Nanobody variants against the bacterial toxin RelG

The target was RelG: MAYKLRFAKSAIKDLTELDPPLVRAILRYLHQHVEMSDNPRVEGKALKGKLAEYWRYRIGDYRVLCVIQDNILTVLVIKAGHRKDIYR

The starting nanobody, numbered sequentially rather than by an antibody scheme, was: QVQLVETGGGLVQPGGSLKLSCAASGSISSFIATGWYRQAPGKQRELVATMYSDGGTESEDSVKGRFTISRDNAKNTVYLQMNSLKPEDTAVYYCNALDLTTLRGLYWGQGTQVTVSS

In silico complex, binder last:
């Protein structure tokens, strides 16, 4: 079953601060690997420590942090940003 | 391509009101967020107000109580009602939209000038 892609307000704020071509690339990646896939964990990694609840995707130098909610088949995007800024 | 066109800017006296419009070339029901931004001369562009797909709104503290974001889905238009205008509100106002449909992306309008002067 395909997962639904949802965005927290924090992620929407992050995306609106990025350049439009980059936002397009990130959104296309998420569509391909979440909405067009039956397994959102084929790519990305589970994070550790304080961020252990998050799944992370990588798009070039950018990162997307999500919560995968298997019980409702949803990937909730929490943060998006450059790898050097994303964990702040 | 999603196109956004702002209208409604102009010259207004302090204390006056304006209503800005952001007309979209496609359906605004697909936007997960729409927003108004402004850029004054010599300053960085700043967020003014945002509307989310669930109807929730947020605004910058300096405009709270004075500016209201709204939408009319039938007209594919987002609005900014600006009341009690101050000279500090003088700027070019831009709208944007974050769209998740087949045109996926962040889209910006070209801006409309608002000038608040005696």
């Amino acid at each position: 079953m395909a997962y639904k892609l949802r965005f927290a307000k924090s992620a929407i704020k992050d995306l609106t601060e990025l350049d439009p071509p980059l936002v397009r690339a990130i959104l296309r990646y998420l569509h391909q690997h979440v909405e067009m896939s039956d397994n959102p964990r084929v790519e990305g990694k589970a994070l550790k420590g304080k961020l252990a609840e998050y799944w992370r995707y990588r798009i070039g130098d950018y990162r997307v942090l999500c919560v995968i909610q298997d019980n409702i088949l949803t990937v909730l995007v929490i943060k998006a940003g450059h790898r050097k800024d994303i964990y702040r | 391509q999603v196109q956004l066109v702002e209208t409604g800017g102009g010259l207004v006296q302090p204390g006056g009101s304006l209503k800005l419009s952001c007309a979209a070339s496609g359906s605004i029901s697909s936007f997960i967020a729409t927003g108004w931004y402004r850029q004054a001369p010599g300053k960085q562009r700043e967020l003014v107000a945002t509307m989310y797909s669930d109807g929730g709104t947020e605004s910058e503290d300096s405009v709270k109580g004075r500016f209201t974001i709204s939408r009319d889905n039938a007209k594919n238009t987002v609005y900014l009602q600006m009341n009690s205008l101050k000279p500090e509100d003088t700027a070019v106002y831009y709208c944007n939209a974050l769209d998740l449909t087949t045109l996926r992306g962040l889209y910006w309008g070209q801006g409309t000038q608002v000038t608040v002067s005696s």

All structures and binding effects described here were predicted in silico, and none was measured.

The first variant carried p.Arg104Tyr in CDR3 of the nanobody and underperformed the starting design in silico. Arg104 had lain against Leu27, Arg28 and His31 of a RelG helix, with a hydrogen bond to His31 and a salt bridge to Glu35. Tyrosine preserved the packing and the hydrogen bond, and the nanobody's Leu100 even picked up RelG Leu5, but a neutral ring could not form the salt bridge. The missing charge was the likeliest cause, and the starting design remained the running best.

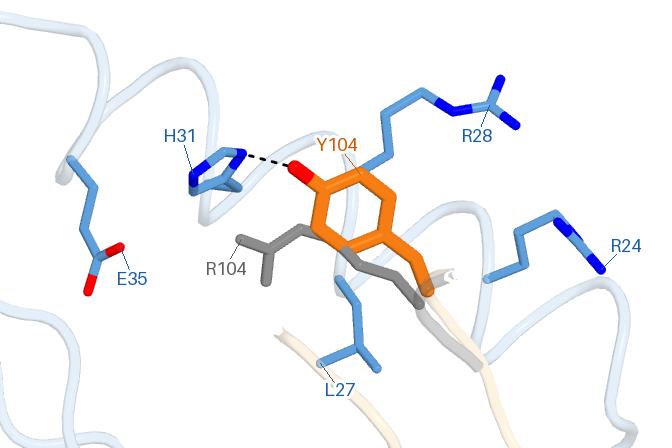
The p.Arg104Tyr edit, with the old side chain in gray, the new one in orange, and RelG Arg24, Leu27, Arg28, His31 and Glu35 in blue. The close-ups each come from a single predicted structure, whose polar contacts are dashed; the text follows the consensus of the predictions, so the two can differ.

In CDR1, p.Ile32Phe was expected to reduce affinity and was not kept. Isoleucine had rested on Phe7 and Ile12 of the target, whereas phenylalanine found no lasting contact with RelG. The effect also reached CDR3, where Leu103 gained RelG His31 while Arg104 stopped packing against Leu27 and His31. A rigid aromatic ring was probably too bulky for a spot that had suited a compact aliphatic side chain.

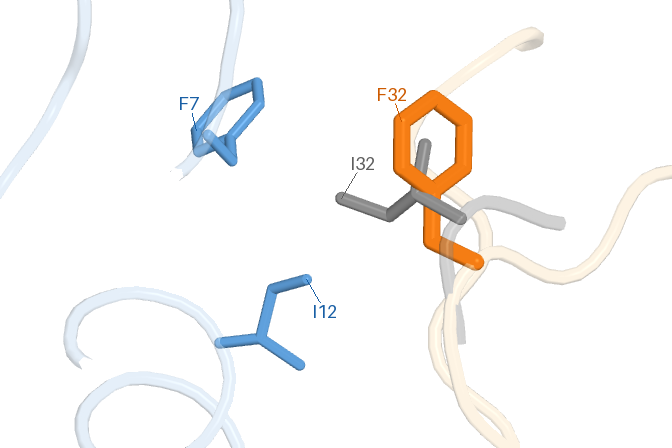
Nanobody position 32 with p.Ile32Phe, beside RelG Phe7 and Ile12.

The variant with p.Arg104Val underperformed the running best in silico by a wide margin. Valine only grazed RelG Arg24, and all of the arginine's interactions with Leu27, Arg28, His31 and Glu35 disappeared. Set beside the milder result for tyrosine, this suggested that reach and hydrogen bonding mattered here in addition to charge, since a short, branched side chain supplied none of them. Arg104 stayed.

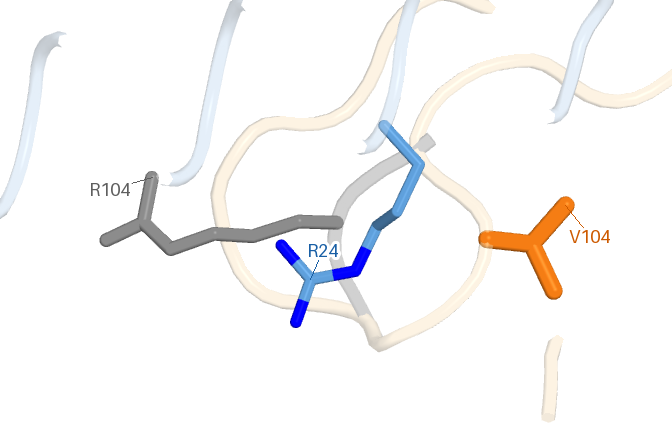
The p.Arg104Val edit near RelG Arg24, with the old binder laid onto the new pose.

With p.Gly56Ser in CDR2, the nanobody outperformed the running best in silico. Glycine had made no persistent contact with the target, while serine formed a hydrogen bond to RelG Lys9. A small hydroxyl group can accept such a bond from a lysine without demanding much room, which offered a plausible explanation for the gain. This variant became the running best.

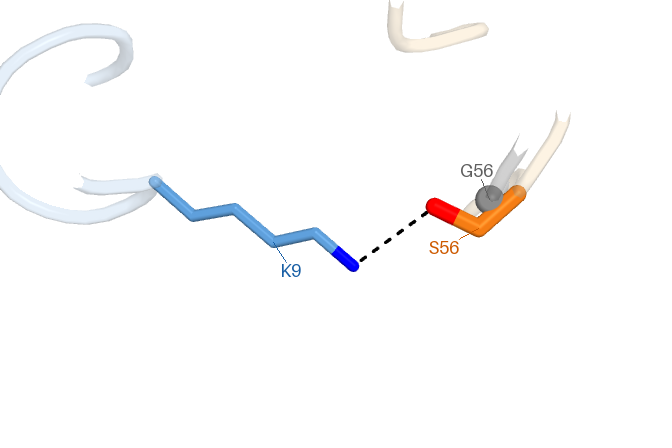
The p.Gly56Ser edit and RelG Lys9.

Back in CDR3, p.Gly105Ala was expected to reduce affinity sharply. The glycine had only brushed Val23 and Leu27 of RelG, and alanine made fuller contact with Leu27. Elsewhere, the nanobody's Leu98 gained RelG Thr16, but Ile32 lost Phe7 and Arg104 lost Arg28. These exchanges hardly accounted for so large a drop. The loop may have needed a backbone conformation that favors glycine, or even a methyl group may have crowded its approach to the helix. The glycine was retained.

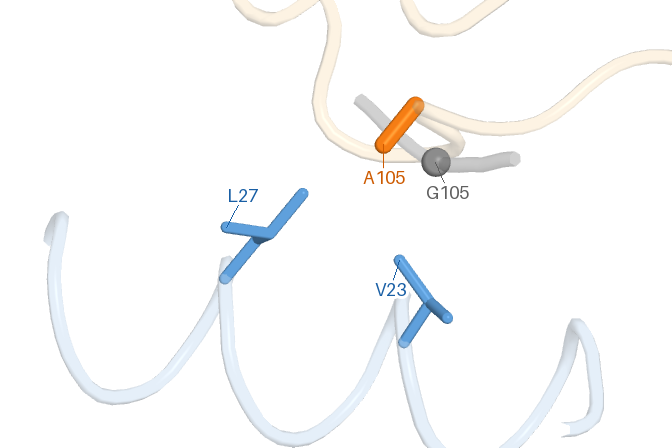
Nanobody position 105 with p.Gly105Ala, shown with RelG Val23 and Leu27.

One residue along, p.Leu106Gln also underperformed heavily in silico and was discarded. Leucine had sat against Thr16, Pro20 and Val23, a largely nonpolar patch on RelG. The glutamine variant could not be placed reliably on the target, so it offered no new contacts to interpret. Presumably a polar amide, which is costly to bury without hydrogen-bonding partners, was a poor match for that patch.

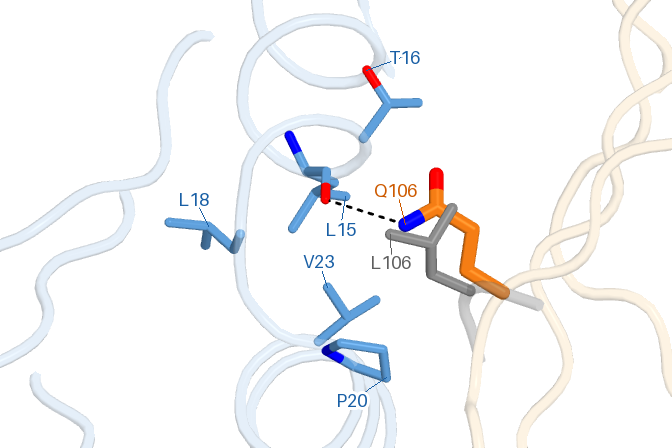
The p.Leu106Gln edit with RelG Leu15, Thr16, Leu18, Pro20 and Val23.

The p.Ile32Leu variant performed on a par with the running best in silico. Leucine touched RelG Phe7 and Ile12 just as isoleucine had, and the only loss was the contact between the nanobody's Arg104 and RelG Arg28. Position 32 apparently tolerated different branching in an aliphatic side chain of the same size. With nothing gained, Ile32 stayed.

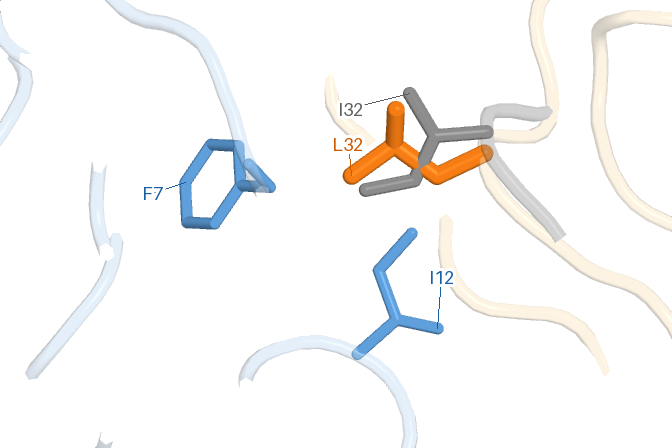
The p.Ile32Leu edit next to RelG Phe7 and Ile12.

For p.Leu106Ile, the expectation was a large reduction in affinity. Of the leucine's partners on RelG, isoleucine held Val23 but let go of Thr16 and Pro20, and the nanobody shifted on the target. Its Leu98 gained RelG Leu27, while Ile32 lost Ile12, Ser56 lost its hydrogen bond to Lys9, and Arg104 lost Leu27. Hydrophobicity alone was evidently not enough at position 106. Isoleucine branches closer to the backbone, and that difference in shape probably unsettled the whole pose. The running best was unchanged.

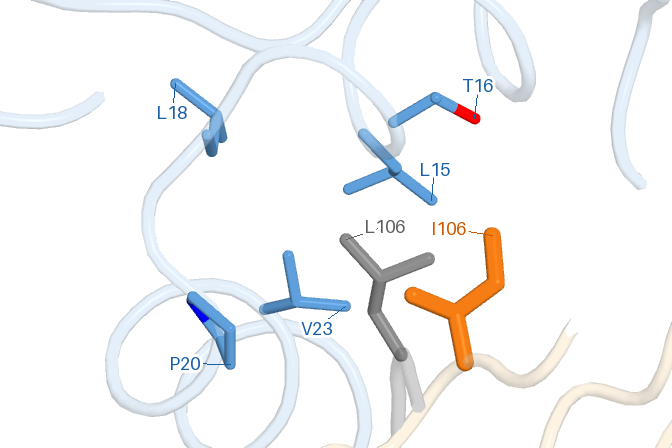
Nanobody position 106 with p.Leu106Ile, among RelG Leu15, Thr16, Leu18, Pro20 and Val23.

Elsewhere in CDR3, p.Leu100Thr was expected to enhance affinity. Threonine contacted the same RelG residues as leucine, Phe7 and Leu27. Around it, the nanobody's Leu103 gained RelG His31, while Arg104 gave up its packing against Leu27, Arg28 and His31. The contacts did not explain the improvement, although a smaller side chain that still offered a methyl group may have let the loop settle more comfortably. Thr100 joined Ser56 in the running best.

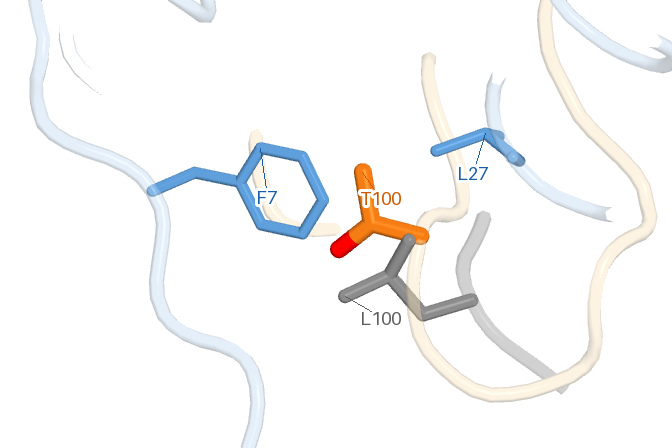
The p.Leu100Thr edit with RelG Phe7 and Leu27.

The CDR1 edit p.Ala33Gly underperformed in silico. In the running best, Ala33 made only glancing contact with RelG Ile12, and glycine did the same, so the contacts gave no clear reason. Removing the methyl group may have loosened the backbone beside Ile32 or left a small void. Alanine was kept.

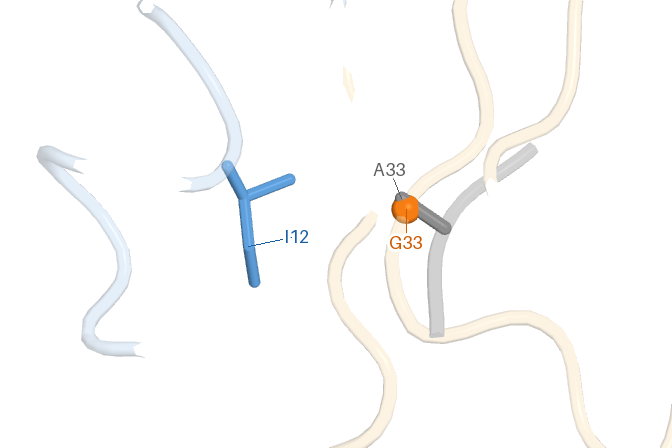
Nanobody position 33 with p.Ala33Gly, near RelG Ile12.

The reversion p.Ser56Gly was expected to leave affinity essentially unchanged. It removed the hydrogen bond to RelG Lys9, and glycine again had no regular partner on the target. Serine had helped when first introduced, but with Thr100 present it appeared dispensable. Its benefit was therefore either dependent on the rest of the design or less secure than the earlier comparison implied. The running best kept Ser56.

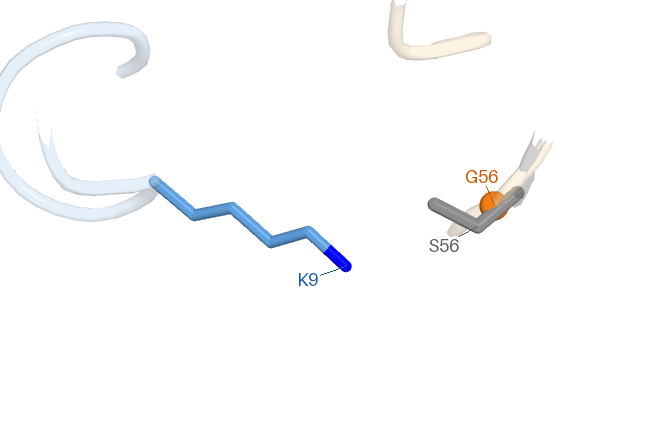
The p.Ser56Gly edit beside RelG Lys9.

A reduction in affinity was expected from p.Tyr52Leu, also in CDR2. Leucine still met Lys9 and Ile12 of RelG, as tyrosine had, but the nearby Ser56 lost its hydrogen bond to Lys9. Because that bond had just been removed at no clear cost, its loss was unlikely to be the whole explanation. More plausibly, the broad aromatic ring covered the lysine's aliphatic stem and Ile12 better than leucine could. Tyr52 remained in place.

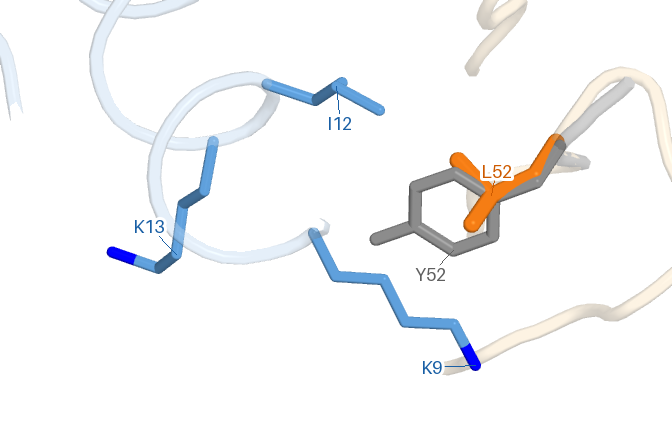
The p.Tyr52Leu edit with RelG Lys9, Ile12 and Lys13.

The variant carrying p.Leu103Asp in CDR3 outperformed the running best in silico. Leucine had leaned on RelG Leu27 and His31, whereas aspartate made no consistent contact with the target. The neighboring Arg104, however, recovered its packing against both residues and its hydrogen bond to His31. Leu103 and Arg104 had seemingly been competing for the same stretch of helix, as the earlier exchanges at His31 also hinted, and a short, water-loving residue may have left it free for the arginine. A negative charge might also have suited this rather basic surface, although no salt bridge from Asp103 appeared. The edit was carried forward with Ser56 and Thr100.

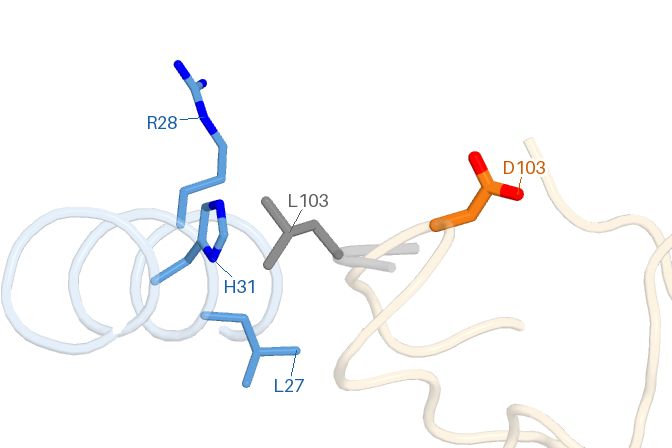
Nanobody position 103 with p.Leu103Asp, shown with RelG Leu27, Arg28 and His31.

With p.Ile32Val, the design roughly matched the running best in silico. The shorter valine kept RelG Ile12 but no longer reached Phe7. That contact thus seemed expendable from this position, perhaps because the nanobody's Thr100 also covered Phe7. Isoleucine was left in the running best.

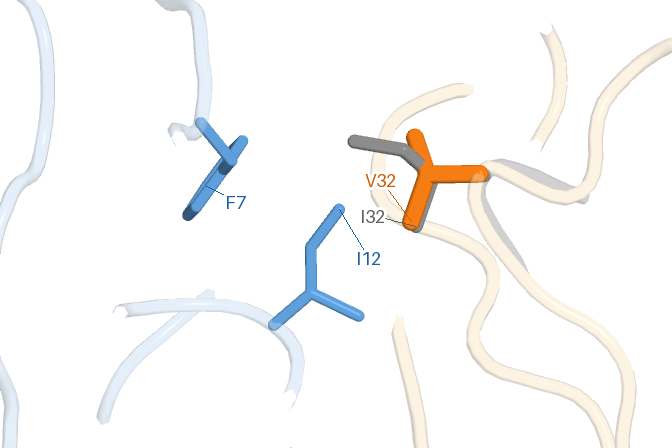
The p.Ile32Val edit with RelG Phe7 and Ile12.

In CDR2, p.Asp54Lys was expected to reduce affinity severely. Aspartate had made only marginal contact with RelG Lys9, yet the lysine variant yielded no trustworthy binding arrangement. The edit reversed a charge close to Lys9, on a helix that also carried Lys13, so electrostatic repulsion was a reasonable inference. Charges can act over distances at which side chains scarcely meet, although an effect on the loop's shape could not be excluded. Asp54 was retained.

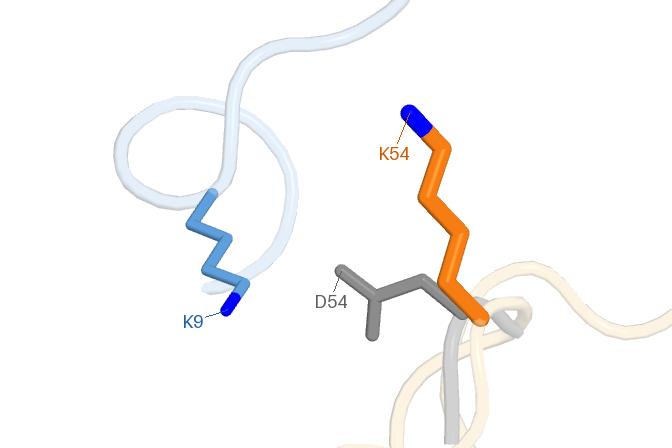
The p.Asp54Lys edit near RelG Lys9, with the variant laid onto the earlier design's pose.

The p.Leu106Ser variant underperformed the running best in silico, and the deficit was large. Serine lost RelG Thr16 and only skimmed Pro20 and Val23. The nanobody's framework Tyr37 gained contact with RelG Thr16 and Glu17, including a hydrogen bond to Glu17, but Glu58 lost its salt bridge to Lys13, and Arg104 lost both Leu27 and its hydrogen bond to His31. As with isoleucine, the disturbance spread well beyond the edited residue. Together with the glutamine result, this suggested that Leu106 anchored the interface through both its nonpolar character and its particular shape, and it was kept.

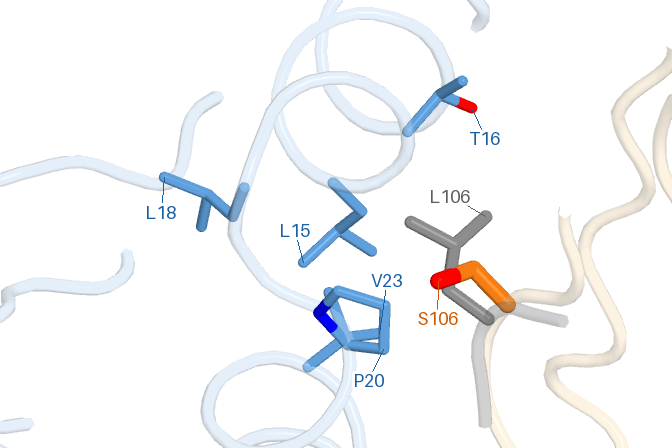
The p.Leu106Ser edit among RelG Leu15, Thr16, Leu18, Pro20 and Val23.

The best design overall combined p.Gly56Ser, p.Leu100Thr and p.Leu103Asp. It far outperformed the starting nanobody in silico, and its interface was predicted with confidence. Its sequence was: QVQLVETGGGLVQPGGSLKLSCAASGSISSFIATGWYRQAPGKQRELVATMYSDGSTESEDSVKGRFTISRDNAKNTVYLQMNSLKPEDTAVYYCNALDTTTDRGLYWGQGTQVTVSS

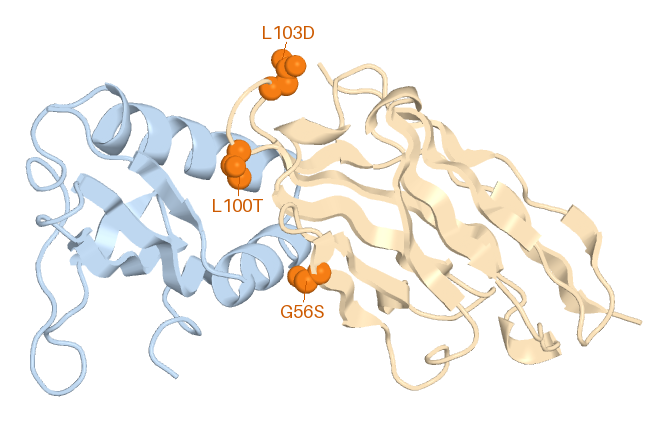
The whole final complex, with RelG in pale blue, the nanobody in pale orange, and the side chains changed by p.Gly56Ser, p.Leu100Thr and p.Leu103Asp as orange spheres.

Taken together, the predictions favored a binder that covered RelG's nonpolar surface with closely fitting side chains, led by CDR3. They called for leucine at nanobody position 106, against RelG Thr16, Pro20 and Val23, with glycine before it. At 104 they preferred arginine, whose long side chain lay along RelG Leu27 and hydrogen-bonded to His31; its initial salt bridge to Glu35 was absent from the final model. Threonine was preferred to leucine at 100, against RelG Phe7 and Leu27, and aspartate to leucine at 103, where it seemed to leave room for the arginine. The nanobody's Leu98 contacted RelG Ile12, Leu15 and Thr16, and its Gln1 hydrogen-bonded to Arg24, but neither was varied.

Around RelG Ile12, the predictions favored a modest aliphatic residue at nanobody position 32, with isoleucine, leucine and valine all acceptable, along with alanine at 33 and the aromatic tyrosine at 52. Facing the target's Lys9 and Lys13, the best design offered acidic and polar groups: Asp54, the untested Glu58 in a salt bridge with Lys13, and Ser56, whose hydrogen bond to Lys9 appeared optional. The choices to avoid, according to the predictions, were a polar or beta-branched residue at 106, even a methyl group at 105, a short or uncharged replacement at 104, a positive charge at 54, a bulky ring at 32, and the trimming of Ala33 or Tyr52.